# Side-chain swaps in a nanobody designed against ureidoglycolate hydrolase

The target is ureidoglycolate hydrolase from Eubacteriales.

Target sequence (possibly a single domain): MIRLESITAENFKAYGTVLEFPENYGDTFYIVDTETDQPWRVAVFRYSSKEIKVVENHPTSKESFEPLKGITVLLAAEHEDPENYRAFVLDKPVCLKKGVWHQVMALTPEAQVKITENLEVPSEFYEYAVPKSVFLTDDSGK

Starting nanobody, numbered sequentially along the chain: DVQLQESGGGLVQAGGSLRLSCAASGSISDLNLMGWWRQAPGKEREFVARITRKGSIRLADSVKGRFTISIDSAENTLALQMNRLKPEDTAVYYCFAYSRGSYWGQGTQVTVSS

Here is the predicted structure of the unmutated complex.
Amino acid sequence: MIRLESITAENFKAYGTVLEFPENYGDTFYIVDTETDQPWRVAVFRYSSKEIKVVENHPTSKESFEPLKGITVLLAAEHEDPENYRAFVLDKPVCLKKGVWHQVMALTPEAQVKITENLEVPSEFYEYAVPKSVFLTDDSGK
Amino acid sequence: DVQLQESGGGLVQAGGSLRLSCAASGSISDLNLMGWWRQAPGKEREFVARITRKGSIRLADSVKGRFTISIDSAENTLALQMNRLKPEDTAVYYCFAYSRGSYWGQGTQVTVSS
């Protein structure tokens, strides 16, 4: 059973940054993250999958995820152990650190995100023995 | 959009061998990885084996030493050689391809009799 969390800067800090202003920030423009010296791309990605079978990481590229349509679950794990994952409702846009294991699935019939990352994105892959999925449970522990 | 078609399934006695094949509609060299998952009756679909575009192979622990995954570039097919089959290997075997999105074949039945 996967526990879903809302995103906060604190609970997401192991995986990346949240695209938001710092508390009490005095200006109207804040650079959350940067990539220097690398060509980049912006893409949209849509999906209807209700389970995650493969996670990937990008050793040389950060990757931002901005929700566009539907409700997305983002699964993330630190590079050392893809089995030690957490699952978030993508209720805030984020930028993943290099090497963070991740994948998305849709809670709605379809979901869509905007992605920003390097133009060239070498990747590593990890396949779960049993697909991960999300469902709601009540307080009865089921 | 990638279309996948499995072949080679069937009935075999325990200890026997089968070779599954998967034909892809586009060049398999353009995919990040291809692999095999299986689903036994009453169980969830589970990972079996995969090979990446760069040739990196991963096998489930339950099949290591018995199954071999390979790509035939000339025929544009993915293969799974299954040796020393056990009744526990009985399942529908699905060809799988991944390149941002996931693509599945329709499955081929493998039945291992005791």
């Amino acid at each position: 059973m996967i526990r879903l969390e809302s995103i906060t800067a604190e609970n997401f800090k192991a995986y990346g940054t949240v695209l938001e202003f710092p508390e009490n920030y005095g200006d109207t423009f804040y650079i959350v993250d940067t990539e220097t010296d690398q060509p980049w791309r912006v893409a949209v990605f849509r999906y209807s999958s209700k389970e995650i079978k493969v996670v990937e990481n990008h050793p040389t590229s950060k990757e931002s995820f901005e929700p566009l349509k539907g409700i997305t679950v983002l699964l993330a794990a630190e590079h050392e152990d893809p089995e030690n994952y957490r699952a978030f409702v993508l209720d805030k846009p984020v930028c993943l650190k290099k090497g963070v294991w991740h994948q998305v699935m849709a809670l709605t019939p379809e979901a869509q995100v905007k992605i920003t990352e390097n133009l060239e994105v070498p990747s590593e892959f990890y396949e779960y023995a049993v697909p991960k999925s999300v469902f709601l449970t009540d307080d009865s522990g089921k | 959009d990638v279309q996948l078609q499995e072949s080679g399934g069937g009935l075999v006695q325990a200890g026997g061998s089968l070779r599954l094949s998967c034909a892809a509609s586009g060049s398999i060299s353009d995919l990040n990885l291809m692999g095999w998952w299986r689903q036994a009756p009453g169980k969830e679909r589970e990972f079996v084996a995969r090979i990446t575009r760069k040739g990196s192979i991963r096998l489930a622990d339950s099949v290591k030493g018995r199954f071999t995954i390979s790509i035939d570039s000339a025929e544009n097919t993915l293969a799974l050689q299954m040796n020393r089959l056990k009744p526990e290997d009985t399942a529908v075997y699905y060809c799988f391809a991944y390149s941002r999105g996931s693509y599945w074949g329709q499955g081929t039945q493998v039945t291992v009799s005791s």

All structures and outcomes here are a structural model's predictions, plausible but never checked by measurement.

## 1. Asn32→Thr and Arg53→Ser

This candidate is predicted to bind about as well as the starting design, which remains the reference. In CDR1, Thr32 rests against the target's Phe125 just as Asn32 does. Binder position 53, in CDR2, has no lasting target contact as either arginine or serine. A tie for the pair doesn't establish that each swap is neutral.

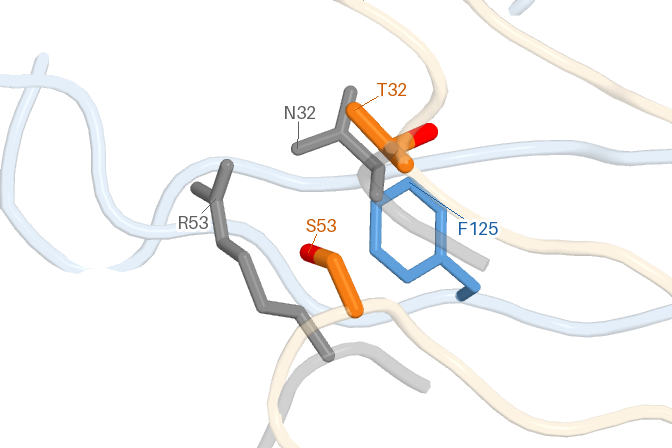
Asn32→Thr and Arg53→Ser with target Phe125, showing old side chains in gray, new ones in orange and target residues in blue. These views use one predicted model apiece and draw its polar contacts as dashes; only those that persist from model to model count as bonds in the text.

## 2. Asn32→Trp and Arg100→Trp

Predicted binding is far worse with two tryptophans, and the model cannot place the nanobody reliably. In the reference, CDR3's Arg100 forms a salt bridge with target Glu117, despite the like charge of target Arg41 nearby. Tryptophan cannot keep that bridge, and at position 32 it may crowd target Phe125. Either swap could be responsible.

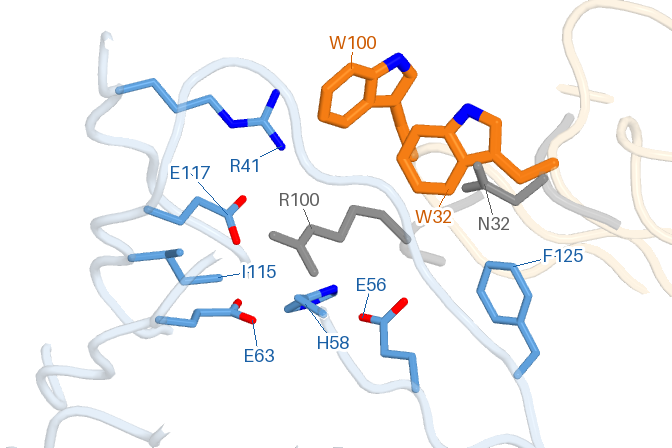
Asn32→Trp and Arg100→Trp laid onto the reference pose, with target residues including Arg41, Glu117 and Phe125.

## 3. Arg58→Met

This single swap is predicted to bind far worse, with no dependable docking. CDR2's Arg58 lies against target Tyr126 and Glu127, hydrogen-bonds to the Glu127 backbone and pairs with its carboxylate. Methionine is also long and flexible but has neither charge nor a side-chain donor, so the polar contacts are probably what matters.

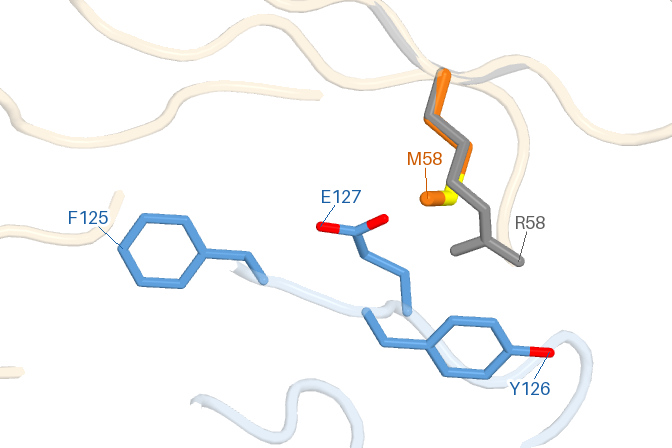
Arg58→Met overlaid on the reference pose, beside target Phe125, Tyr126 and Glu127.

## 4. Thr52→Ala and Tyr98→Phe

The pair is predicted to bind far worse, and its pose is uncertain. Thr52 in CDR2 only grazes target Phe125, whereas Tyr98 in CDR3 sits against target Val54 and Phe125 and hydrogen-bonds to Gln103. Phenylalanine keeps the ring but drops the hydroxyl. That makes it a natural suspect, though the alanine may contribute too.

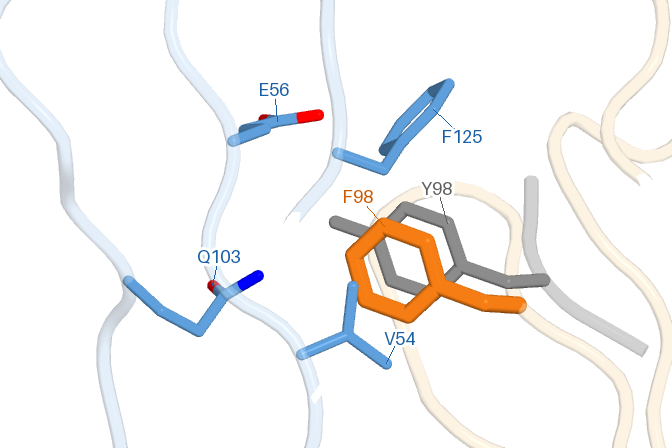
Tyr98→Phe with target Val54, Glu56, Gln103 and Phe125.

## 5. Tyr98→Phe and Arg100→Ile

With these CDR3 swaps, the nanobody is predicted to bind far worse and finds no convincing position. They remove the groups that bond to target Gln103 and Glu117. Hydrophobic side chains seem a poor trade beside these polar partners, although the two effects cannot be separated.

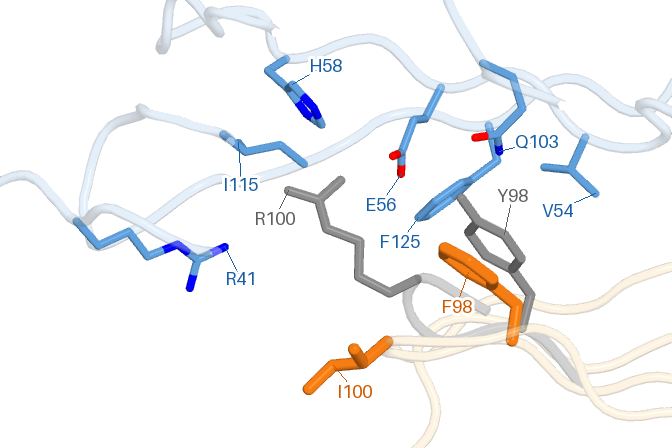
Tyr98→Phe and Arg100→Ile laid onto the reference pose, with target residues including Arg41, Val54, Gln103 and Phe125.

## 6. Tyr98→Val

Valine here is predicted to bind far worse, leaving the complex ill-defined. This time the loss belongs to position 98 alone. A short, branched side chain cannot hydrogen-bond to target Gln103 and probably cannot span Val54 and Phe125 as the ring does.

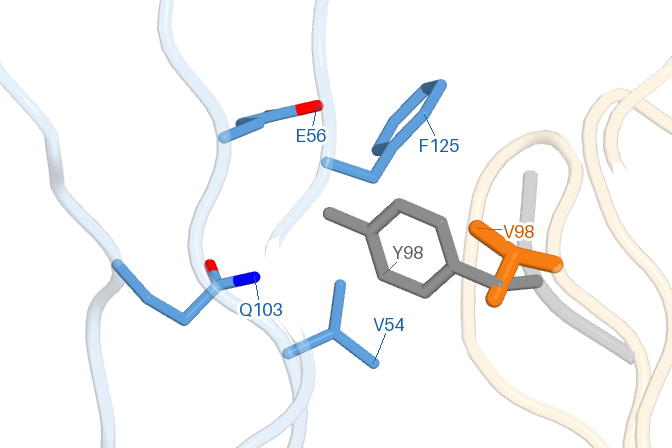
Tyr98→Val overlaid on the reference pose, among target Val54, Glu56, Gln103 and Phe125.

## 7. Arg53→Ser

On its own, this swap is predicted to bind far better, and it becomes the reference. The contacts don't explain why, since neither residue holds steadily onto the target. Elsewhere, framework Glu44 even loses its packing against target Val130, and binder Arg58 stops packing against Glu127 while keeping its polar bonds there.

An indirect effect on CDR2's shape or charge is possible. Candidate 1 differs only by also carrying Asn32→Thr, so that threonine apparently cancels the gain.

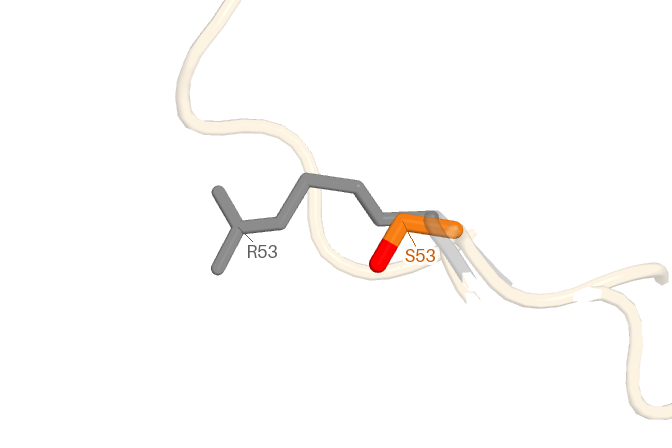
Arg53→Ser, with no target residue near enough to be drawn.

## 8. Arg50→Phe

The candidate is predicted to bind far worse than the new reference, with no trustworthy pose. CDR2's Arg50 hydrogen-bonds to the backbone of target Phe125, lies along Glu127 and forms a salt bridge with it. A phenyl ring supplies neither bond, which suggests that this site needs a positive hydrogen-bond donor more than it needs bulk.

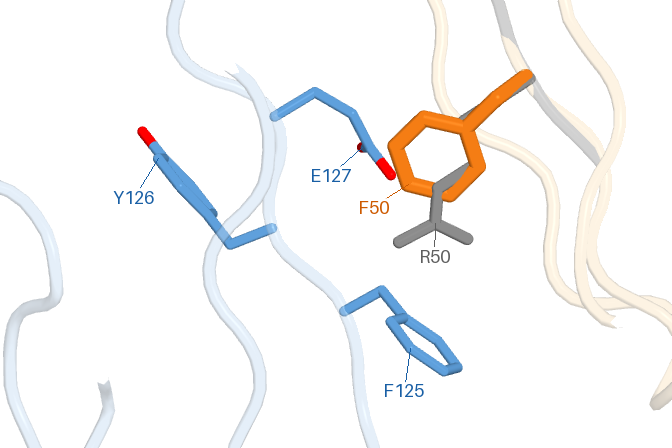
Arg50→Phe laid onto the reference pose, beside target Phe125, Tyr126 and Glu127.

## 9. Arg50→Leu and Tyr98→Phe

Together these are predicted to bind far worse, and the docking is unreliable. Leucine gives up Arg50's bonds to target Phe125 and Glu127. Phenylalanine removes Tyr98's hydroxyl, and in the current reference that tyrosine bonds to target Glu56 as well as Gln103. Either loss might be enough.

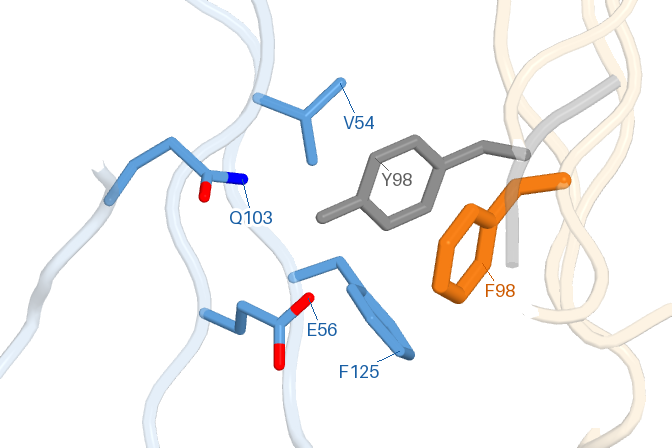
Tyr98→Phe overlaid on the reference pose, with target Val54, Glu56, Gln103 and Phe125.

## 10. Arg50→Tyr and Arg58→Tyr

Far worse binding is predicted for the double tyrosine, which settles into no clear pose. Both of the binder's salt bridges to target Glu127 depend on these arginines. Tyrosine can donate a hydrogen bond, but a neutral hydroxyl on a rigid ring seems unable to replace their charge and flexible reach.

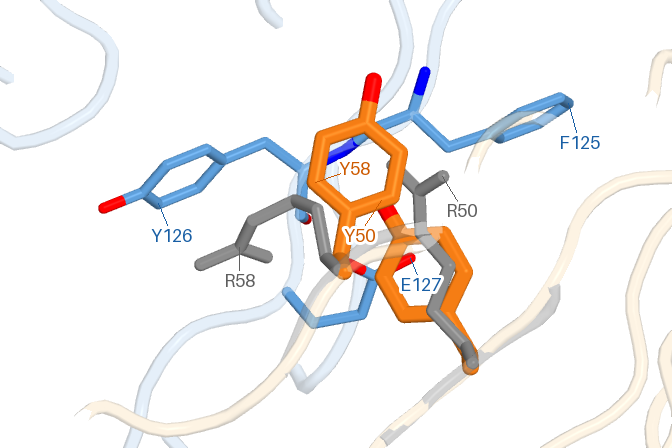
Arg50→Tyr and Arg58→Tyr laid onto the reference pose, next to target Phe125, Tyr126 and Glu127.

## 11. Ser56→Asp and Ser102→Asp

This candidate is predicted to bind better and takes over as the reference, keeping Ser53. In CDR3, Ser102 has no steady partner, whereas Asp102 nestles against target Lys53 and forms a salt bridge with it. Binder position 56, in CDR2, makes no lasting contact before or after. Framework Glu44 also regains its contact with target Val130.

The new charge pair is the likeliest explanation, but neither aspartate is tested alone.

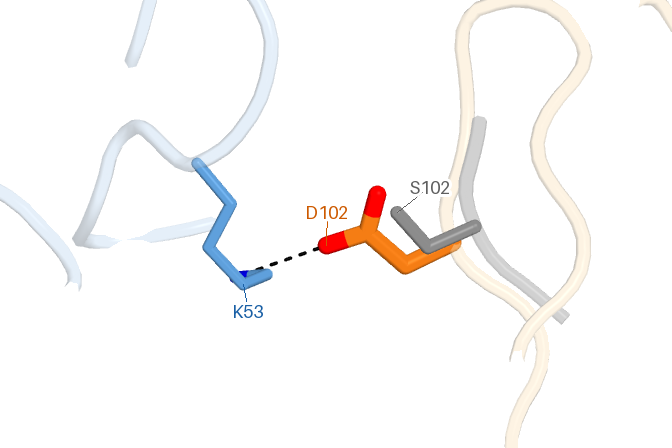
Ser102→Asp beside target Lys53.

## 12. Phe96→Trp and Asp102→Gln

These swaps are predicted to bind worse, so the reference stands. Phe96 in CDR3 rests on target Val54, but the larger Trp96 contacts Glu127 instead. Neutral Gln102 loses the salt bridge and only brushes target Lys53. Binder Arg58 resumes packing on Glu127, while Glu44 leaves Val130. Giving up both a hydrophobic match and a charge pair plausibly explains the decline.

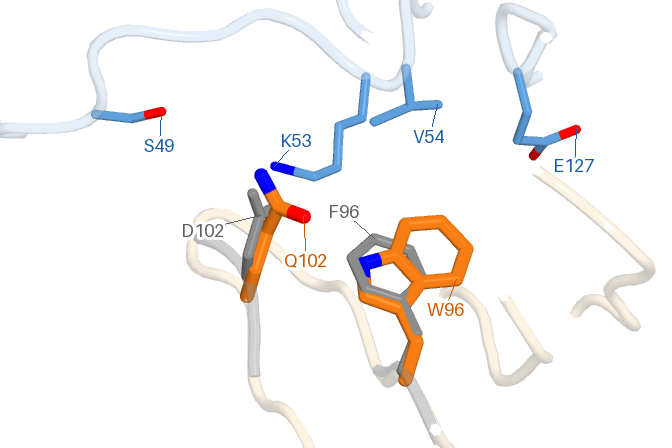
Phe96→Trp and Asp102→Gln with target Ser49, Lys53, Val54 and Glu127.

## 13. Phe96→Val and Arg100→Val

The two valines are predicted to bind far worse, with no credible placement on the target. Val96 may be too short to reach target Val54. Val100 cannot pair with target Glu117 and may also miss Phe45, which Arg100 lies against in this reference. Removing the like charge near target Arg41 evidently doesn't make up for the combined losses.

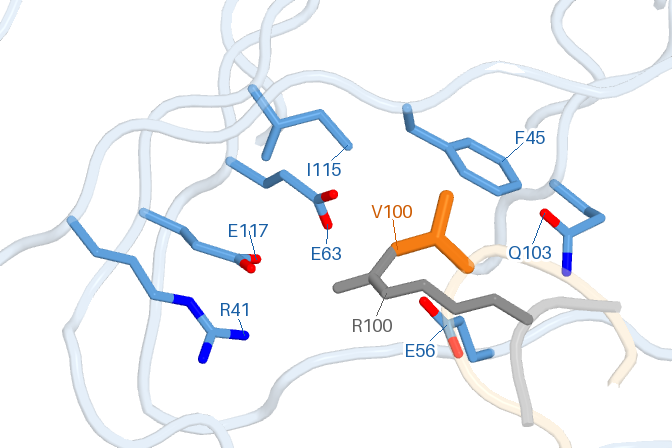
Arg100→Val with target residues including Arg41, Phe45 and Glu117.

## 14. Thr52→Ser and Arg58→Lys

This conservative pair is predicted to bind worse and is not kept. Lys58 preserves the salt bridge and backbone hydrogen bond to target Glu127 but loses the packing on Tyr126. Ser52 gives up threonine's faint contact with target Phe125. Binder Leu33 picks up target Val54, and Glu44 loses Val130.

The drop is milder than with methionine at 58, consistent with charge preserving the pose. Arginine's flat guanidinium may add useful packing, though the serine could also account for the decline.

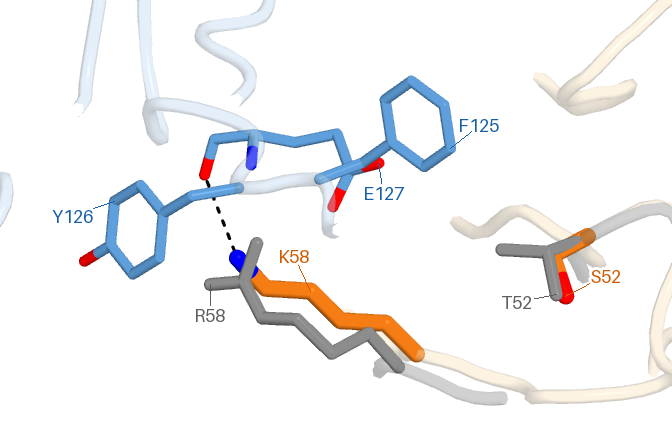
Thr52→Ser and Arg58→Lys beside target Phe125, Tyr126 and Glu127.

## 15. Asn32→Leu and Thr52→Lys

Binding is predicted to be far worse with this pair. Both new side chains lie against target Phe125, with Lys52 making fuller contact than threonine does. Binder Arg58 gains packing on Glu127, and Glu44 loses Val130. These small shifts don't explain so large a drop, and more contact with Phe125 is no guarantee of improvement.

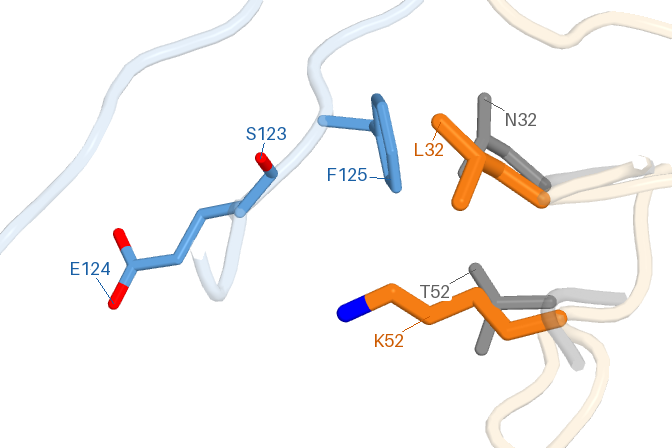
Asn32→Leu and Thr52→Lys with target Ser123, Glu124 and Phe125.

## 16. Arg50→Trp and Thr52→Met

This candidate is predicted to bind far worse, and its binding mode is unresolved. Tryptophan cannot reproduce Arg50's salt bridge to target Glu127 and may miss the Phe125 backbone, while methionine adds bulk where Thr52 only skims the target. The result fits the other uncharged replacements at 50, without isolating either swap.

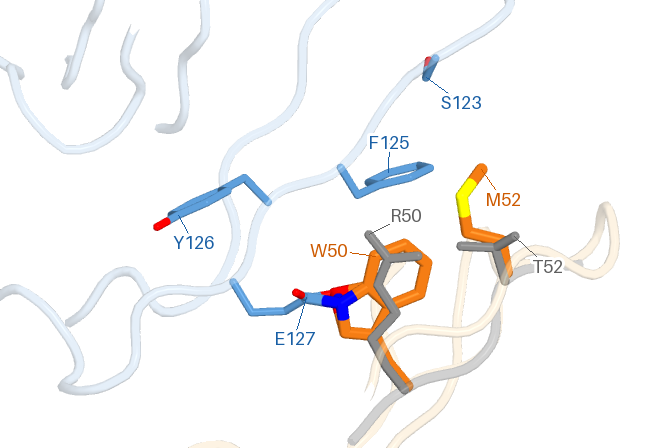
Arg50→Trp and Thr52→Met with target Ser123, Phe125, Tyr126 and Glu127.

## The resulting design and what the target wants

The best design is candidate 11, carrying Arg53→Ser, Ser56→Asp and Ser102→Asp. It is predicted to bind far better than the start, with a confidently modelled interface.

Final sequence: DVQLQESGGGLVQAGGSLRLSCAASGSISDLNLMGWWRQAPGKEREFVARITSKGDIRLADSVKGRFTISIDSAENTLALQMNRLKPEDTAVYYCFAYSRGDYWGQGTQVTVSS

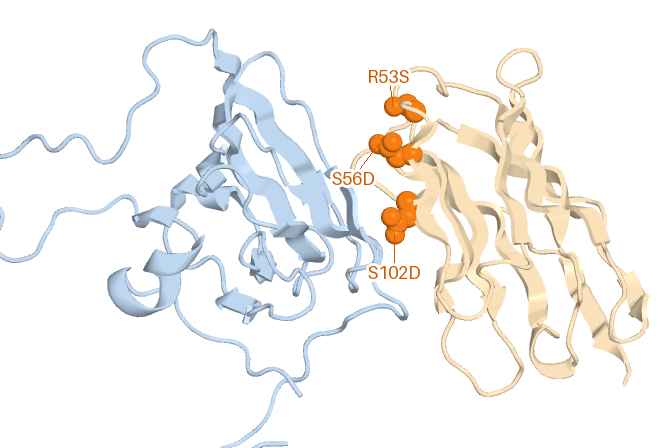
The whole final complex, with the target in pale blue, the binder in pale orange and side chains that differ from the start as orange spheres.

The predictions favor arginines at binder positions 50 and 58, which pair with target Glu127 and hydrogen-bond to the backbone of its strand. They also favor Tyr98, whose ring covers target Val54 and Phe125 while its hydroxyl meets Glu56 and Gln103. Single swaps support all three positions.

Paired swaps give weaker support for Phe96 against target Val54, Arg100 opposite Glu117 and an acidic residue at 102 facing Lys53. Near target Phe125, the modest Asn32 and Thr52 are the safer choices. Serine is strongly preferred to arginine at binder position 53, for reasons the contacts don't reveal.

The framework contributes too, though these contacts go untested. Phe47 lies against target Glu127 and Ala129, with a backbone hydrogen bond to the latter. Trp37 and Trp104 flank target Lys53, Trp37 also meets Pro131, and Glu44 touches Val130.

Above all, the predictions argue against trading charged or hydrogen-bonding side chains for hydrophobic ones: every candidate that does so at 50, 58, 98 or 100 is predicted to bind far worse.